Side-chain swaps in a nanobody against AP complex subunit sigma

The starting design was a nanobody that sat with all three CDRs against helices and adjoining loops of its target, AP complex subunit sigma. These structures and outcomes were predicted by computer, without experimental confirmation.

Target sequence: MIKGILIFNNQGKPQLSKFYHPYSEDTQQQIIRETFHLISKRDENVCNFLKGGLLIGGSDNKLIYRHYATLYFVFCEDSSESELGILDLIHVFVETLDKCFENVCELDLIFHVDKVHNILAEMEMGGWYWRPI

Starting nanobody, numbered sequentially along the chain: QVQLVESGGGLVQAGGSLRLSCTASGYTVSDAYDAWYRQAPGKERELVAAINRDGEILYADSVKGRFTISRDNTKNTVSLQMDSLKPEDTAVYYCNAHALDKGRGRREDFWGQGTQVTVSS

The predicted pose of the binder on its target:
Amino acid sequence: MIKGILIFNNQGKPQLSKFYHPYSEDTQQQIIRETFHLISKRDENVCNFLKGGLLIGGSDNKLIYRHYATLYFVFCEDSSESELGILDLIHVFVETLDKCFENVCELDLIFHVDKVHNILAEMEMGGWYWRPI
Amino acid sequence: QVQLVESGGGLVQAGGSLRLSCTASGYTVSDAYDAWYRQAPGKERELVAAINRDGEILYADSVKGRFTISRDNTKNTVSLQMDSLKPEDTAVYYCNAHALDKGRGRREDFWGQGTQVTVSS
């Protein structure tokens, strides 16, 4: 299950946060802070996922992320999801944003976050787990 | 070919004012996002002010009420009026545009060379 989607700028400011798991507000803020802390320590040449990065709610959660155009696109998932499947979803999401904004940038998120949420909602409704297989 | 040229930087006393100007060529300023970023030594580049194609404006919290971004479509310039300057405003200021590159058929980021702003205490 995808538990959350986060987008950060290079300074660690959240540009978008969407949680699918019913975390408390305090837990959401903790996840946001810890996620960027973990990602910021890694080599930026590595487009990797981070196994066992968050132990929120007493379960292992995985962080899969991509750095693109000064943005970090981060999906938080549990062990039931395919890691390669989530990497494909991140790719599709970034490509979709890139097409919609003609090369997505931080200002697109600042000025048009509602459009980004609509794209996510369409991906959810399209059964995003089953795509390109 | 898109080009951005900043001017108006310099040394100023705290509490003083400066006006930065960015002369744009190769695109119309009202057809793009236009922004000012700054970078202090040892820090990441940060957004200061931006204006979108619809004329909506955003400021960083640290500069709200002191800085004003504006466009002049006649001169094709983007300006940043900086009032009540503080030593913390010391940085290299960069003009940025996210504009259609007609040769590539997509929007690209274009940057000026930067202009130094130094605010002495």

The binder's Tyr33, in CDR1, lay against the target's Cys105, Leu107 and Asp108 and hydrogen-bonded to Asp108 and His112. In CDR2, Ala50, Asn52, Glu56 and Leu58 gathered around the target's Phe111. In CDR3, His98 and Arg107 met the target loop carrying Glu102 and Asn103. Each variant was compared with the current lead, initially this design.

With R107N/E108Y in place, predicted binding fell. The binder's Arg107 had formed a salt bridge with the target's Glu102, while its Glu108 only grazed Asn103. No reliable pose emerged. Losing arginine's charge and reach may have mattered, although the two swaps were not separated.

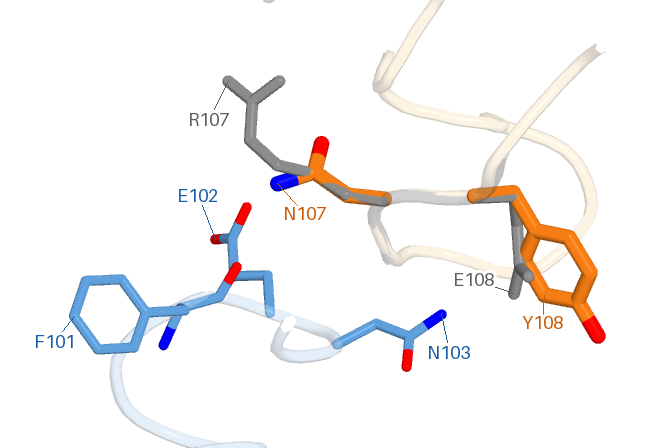
R107N/E108Y laid onto the earlier pose near target Phe101, Glu102 and Asn103, with old side chains gray, new ones orange and target residues blue. These views use one predicted model apiece and draw its polar contacts as dashes; the discussion ignores those that don't recur across predictions.

Y33K/E56Y/H98Q, placed in the current lead, shifted predicted binding unfavorably. These swaps altered the binder's contacts with the target's Asp108, Phe111 and Asn103 all at once. The variant could not be placed confidently, so no single cause stood out.

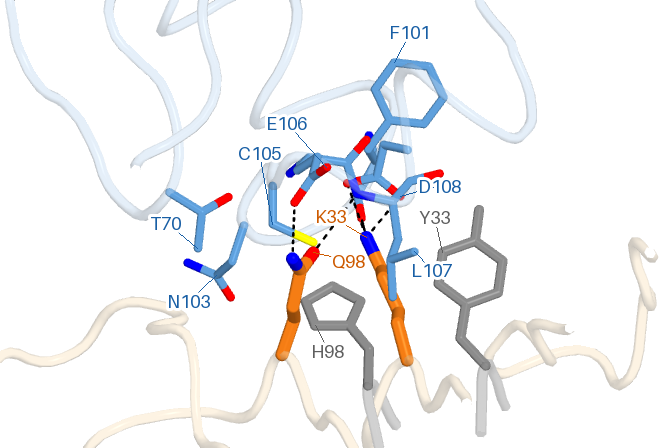
Y33K and H98Q near target Asn103, Cys105, Leu107 and Asp108.

Relative to the current lead, Y33Q/L58I/R106S was predicted to bind about the same. Gln33 kept the contact with the target's Leu107 and the hydrogen bond to Asp108, Ile58 still covered Ile110 and Phe111, and Ser106 brushed Asn103. A ring at binder position 33 thus seemed dispensable, but the lead stayed unchanged.

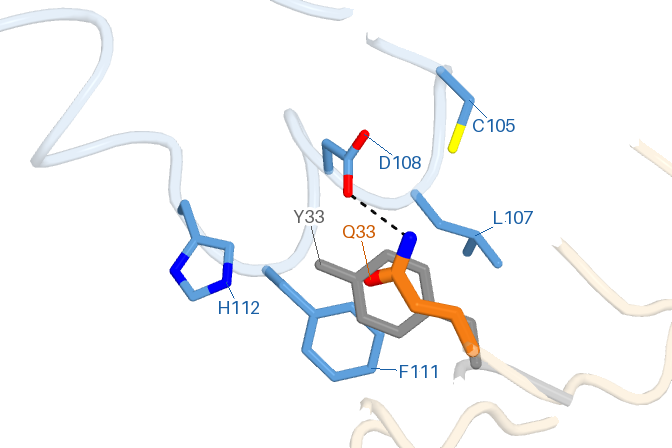
Y33Q near target Leu107, Asp108 and His112.

The Y33F/I51V variant was likely a looser binder in the model. Phenylalanine lacks the hydroxyl with which Tyr33 could bond to the target's Asp108 and His112, while the binder's Ile51 had scarcely reached Phe111. A purely nonpolar ring may suit that polar edge poorly, though the uncertain pose left this unconfirmed.

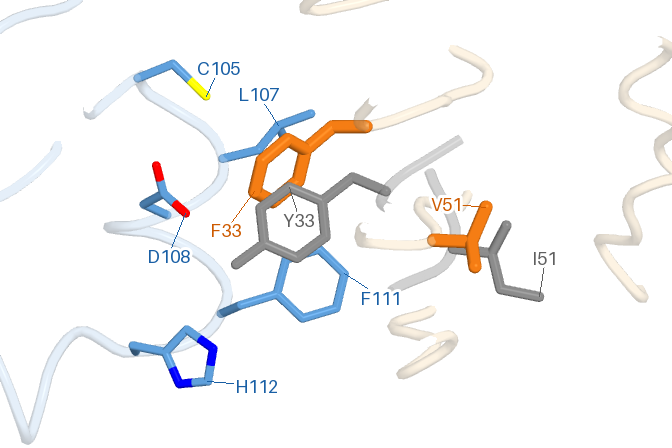
Y33F/I51V near target Asp108, Phe111 and His112.

Where A50I/N52D was made, computed affinity slipped. Both original binder residues had touched the target's Phe111, and Ala50 also met Leu107. No dependable pose resulted. Isoleucine may have crowded this hydrophobic patch, or aspartate may have brought an unwelcome charge.

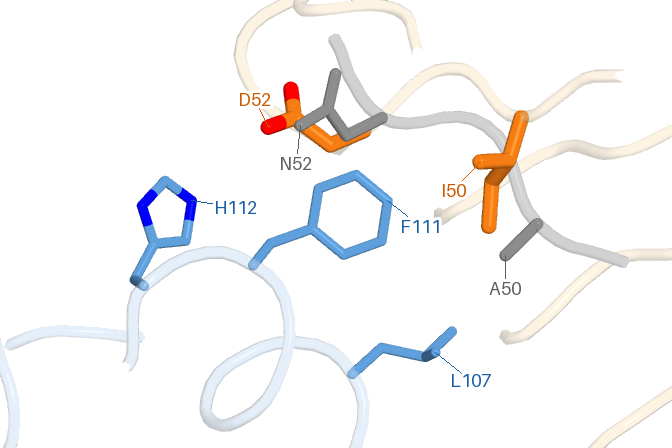
A50I/N52D near target Leu107 and Phe111.

With N52A/H98Q in place, predicted binding rose, and this variant became the lead. Ala52 stayed against the target's Phe111. His98 had bonded to the backbone of the target's Asn103, whereas Gln98 lay against Thr70, Cys105 and Leu107 and hydrogen-bonded to Glu106 and the backbone of Glu106 and Leu107. Its flexible amide plausibly suited these polar groups, although H98Q had also appeared in an earlier losing combination.

Elsewhere, the binder's Arg107 lost its salt bridge, Arg53 bonded to the target's Glu102 backbone, Arg106 reached Tyr68, and Glu44 paired with Lys13.

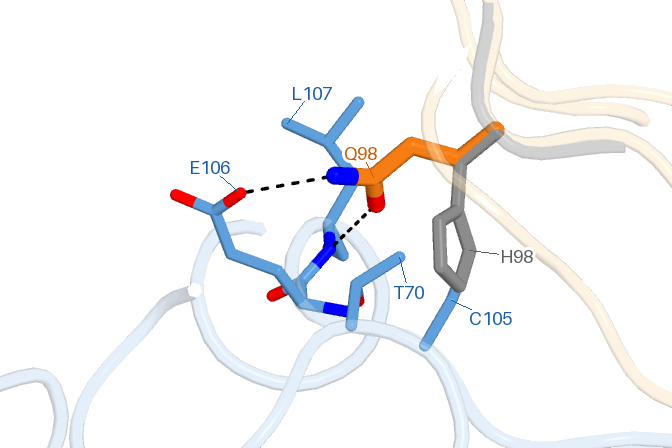
H98Q near target Thr70, Cys105, Glu106 and Leu107, with the old binder laid onto the new pose.

Introducing A52W/E56I into the current lead shifted predicted binding sharply for the worse. Both binder positions had rested on the target's Phe111, and the variant found no convincing pose. Tryptophan may have been too large for a space that alanine and asparagine had fitted.

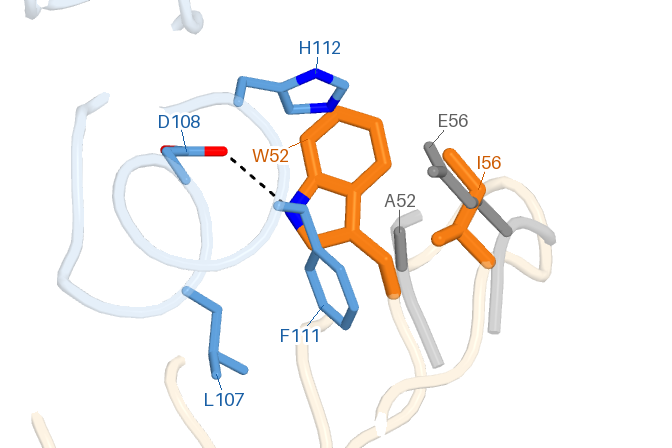
A52W/E56I near target Leu107, Phe111 and His112.

Compared with the current lead, A52T/R106L was expected to bind far worse. Threonine added a branch beside the target's Phe111, and leucine replaced an arginine that lay on Tyr68 and Ala69, close to the like-charged Arg66. Removing that repulsion evidently did not suffice, and without a trustworthy pose the loss remained unexplained.

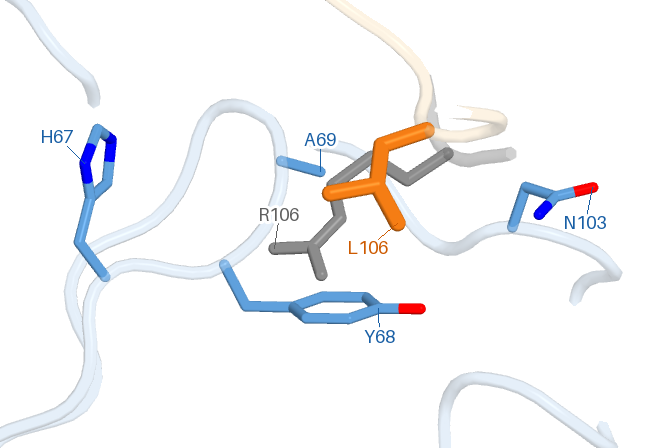
R106L near target Tyr68 and Ala69.

The prediction for Y33R/A50V was much looser binding. The binder's Tyr33 had spanned the target's Cys105, Leu107, Asp108 and Phe111, with Ala50 also on Phe111. The model settled on no clear arrangement. Arginine might pair with Asp108, but its charge beside Leu107, or valine's added bulk, may have cost more.

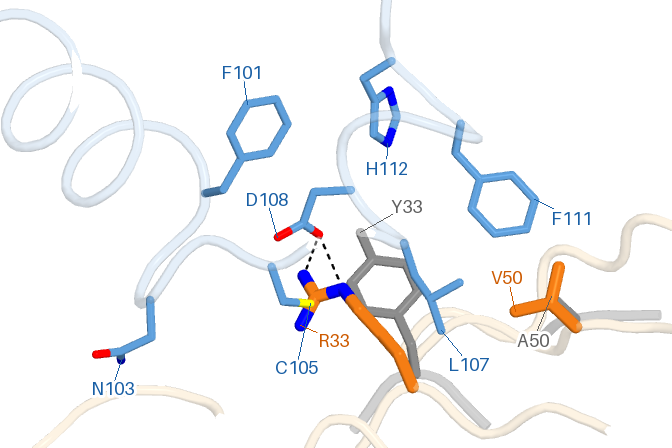
Y33R/A50V near target Leu107, Asp108 and Phe111.

Where Y33W/A35F was made, modelled affinity dropped steeply. Both swaps enlarged CDR1 side chains near the target's Leu107, which Tyr33 had covered and Ala35 had only skimmed. Crowding was a reasonable suspicion, though no firm pose was available to show it.

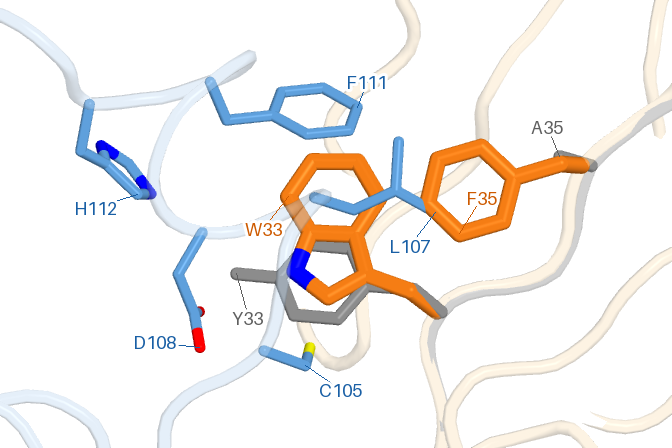
Y33W/A35F laid onto the earlier pose near target Leu107, Asp108 and Phe111.

With Y33R/L100V/R107L in place, predicted binding fell a long way. Besides putting a positive charge at position 33, the swaps shortened the binder's Leu100, which touched the target's Asn103, and removed the Arg107 side chain that bonded to that residue's backbone. Leucine cannot supply such a bond, and the placement became uncertain.

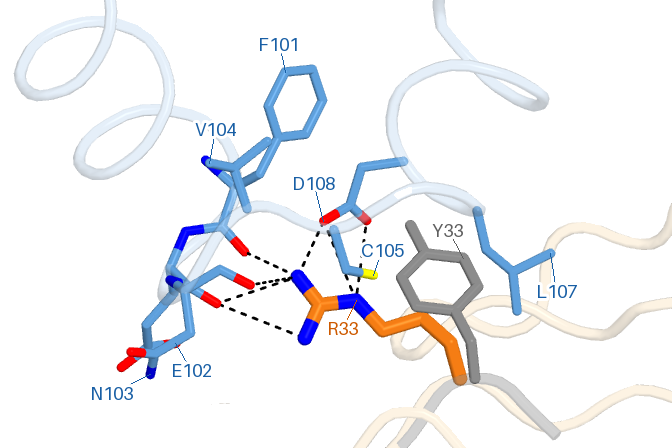
Y33R near target Cys105, Leu107 and Asp108.

Y33K/E56L/E108F, added to the current lead, moved computed binding strongly downward. The binder's Glu56 had lain on the target's Phe111, and its Glu108 had barely reached Ala69 and Thr70. No credible pose remained. Every variant with lysine or arginine at position 33 had lost, suggesting a poor fit, though always alongside other swaps.

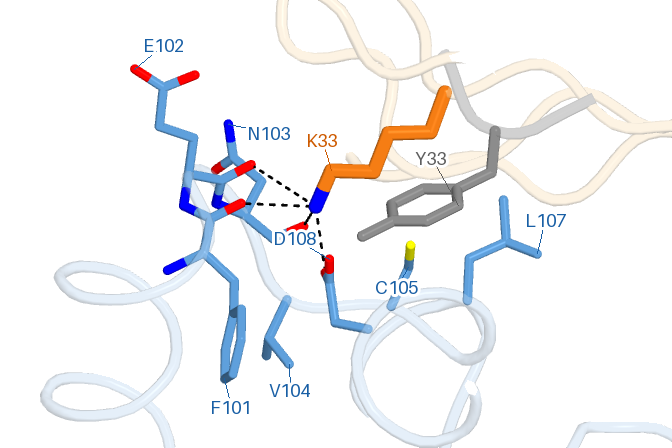
Y33K near target Cys105, Leu107 and Asp108.

Relative to the current lead, Y33T/R106D probably bound worse, according to the model. Of the tyrosine's contacts, Thr33 kept only the target's Leu107. Asp106 stayed on Tyr68 and Ala69 and added a hydrogen bond to the Ala69 backbone, which apparently did not make up for the pair's costs.

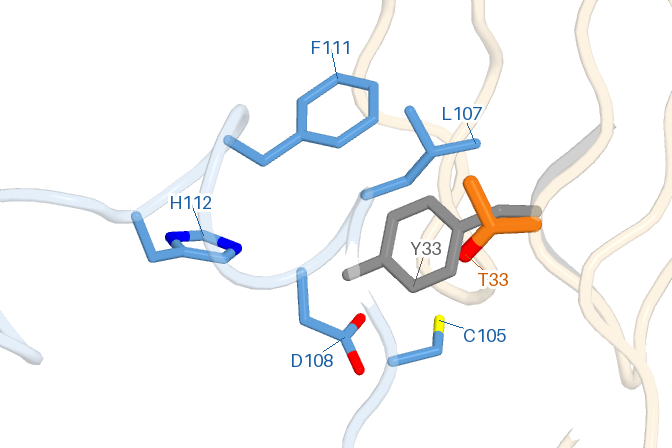
Y33T near target Cys105, Leu107 and Asp108.

The Y33S/R106S variant was predicted to be a tighter binder and became the lead. Ser33 touched just the target's Leu107, while Ser106 kept Tyr68 and Ala69 without placing a positive charge near Arg66. The binder's Ala50 moved from Phe111 to Leu107, and Glu44 lost its salt bridge.

Relief of repulsion may have helped, but R106S had earlier been part of a level result. The contacts also failed to explain why two serines outdid threonine and aspartate.

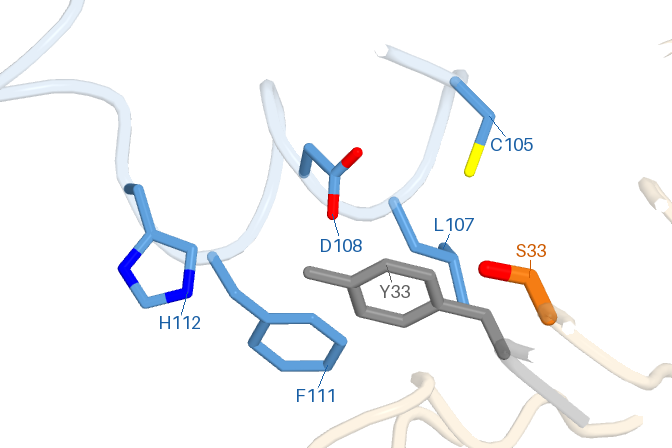
Y33S near target Cys105, Leu107 and Asp108.

Where L58E/L100Q/R107T was made, expected affinity declined greatly. The swaps put a charge where the binder's Leu58 had covered the target's Phe111 and replaced two side chains lying against Asn103. No pose was well supported, perhaps because both hydrophobic packing and arginine's reach were lost.

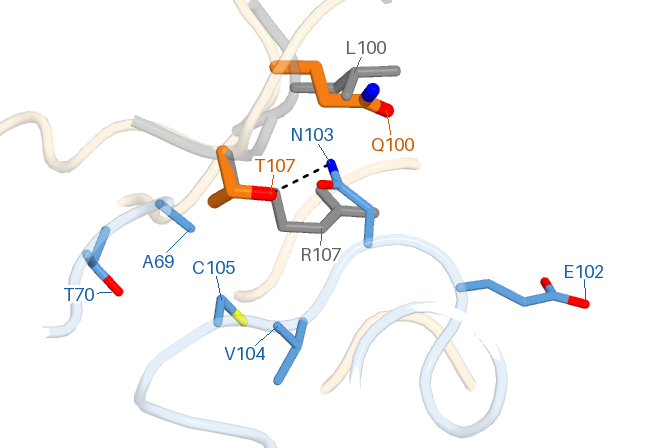
R107T and L100Q near target Asn103, Val104 and Cys105.

With R53P/D101G/R107E in place, predicted binding fell heavily. The binder's Arg53 had formed a salt bridge with the target's Asp108 and bonded to the backbone of Phe101 and Glu102, while its Asp101 had no steady partner. The pose became unreliable. Removing Arg53 and reversing the charge of Arg107 likely suited this acidic surface badly.

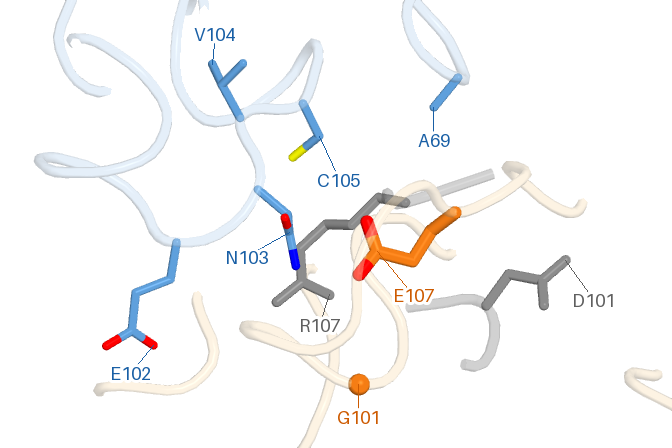
R107E and D101G near target Glu102, Asn103 and Cys105.

D34N/A35T/A52N, placed in the current lead, shifted predicted binding favorably and was carried forward. Asn34, like the aspartate before it, made no steady contact, Thr35 just reached the target's Leu107, and the restored Asn52 touched Phe111 but gave up alanine's contact with Leu107. The binder's Ala50 returned to Phe111, and Glu56 gained a hydrogen bond to His112. A subtle reseating may explain the gain, which could not be assigned to one swap.

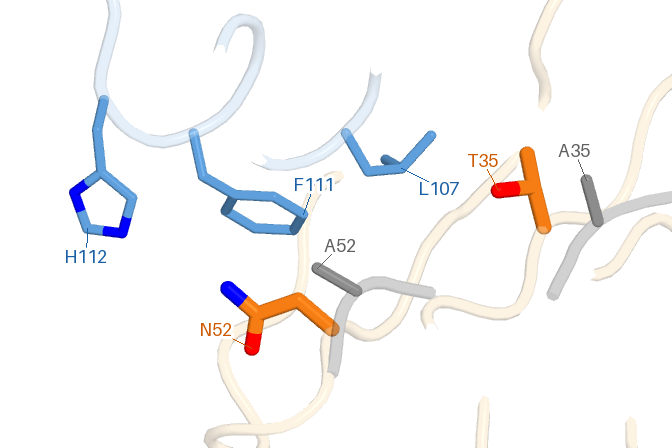
A52N and A35T near target Leu107, Phe111 and His112.

Against the current lead, E56M/R107Q was predicted to bind worse. Met56 still touched the target's Phe111 but lost the hydrogen bond to His112. Gln107 lay along Asn103, Val104 and Cys105 without arginine's bond to the Asn103 backbone. The binder's Gln98 and Gly105 also lost hydrogen bonds, so packing seemed a poor substitute for these polar contacts.

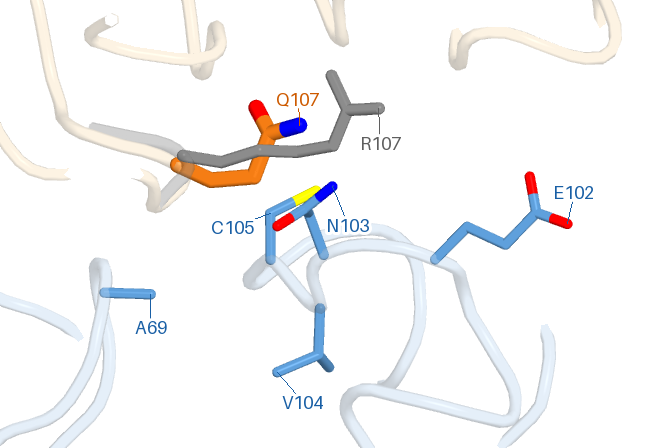
R107Q near target Asn103, Val104 and Cys105.

The best design therefore carried Y33S/D34N/A35T/H98Q/R106S, with position 52 back at asparagine. It was predicted to bind far better than the start, with moderate confidence in its interface.

Final nanobody: QVQLVESGGGLVQAGGSLRLSCTASGYTVSDASNTWYRQAPGKERELVAAINRDGEILYADSVKGRFTISRDNTKNTVSLQMDSLKPEDTAVYYCNAQALDKGRGSREDFWGQGTQVTVSS

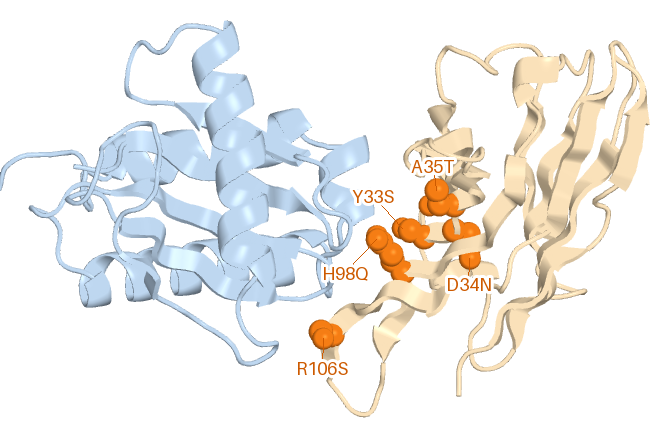
The final complex, with the target pale blue, the binder pale orange and side chains differing from the start as orange spheres.

Because the swaps came in groups, the preferences they reveal are inferences. Around the target's Leu107 and Phe111, the predictions favor a compact binder surface: serine at 33, alanine at 50, asparagine or alanine at 52, and leucine or perhaps isoleucine at 58. Around that patch they favor polar partners, with the binder's Gln98 bonding to the target's Glu106 and neighboring backbone, Arg53 pairing with Asp108, Glu56 reaching His112, and Arg107 holding the Asn103 backbone alongside Leu100. Small, neutral serine suits binder position 106, on the target's Tyr68 and Ala69.

The predictions disfavor lysine, arginine or purely added bulk at binder position 33, branching or larger side chains at 50, and tryptophan, threonine or aspartate at 52. They also argue against replacing the binder's Glu56 or Arg107, since every variant that did so lost ground.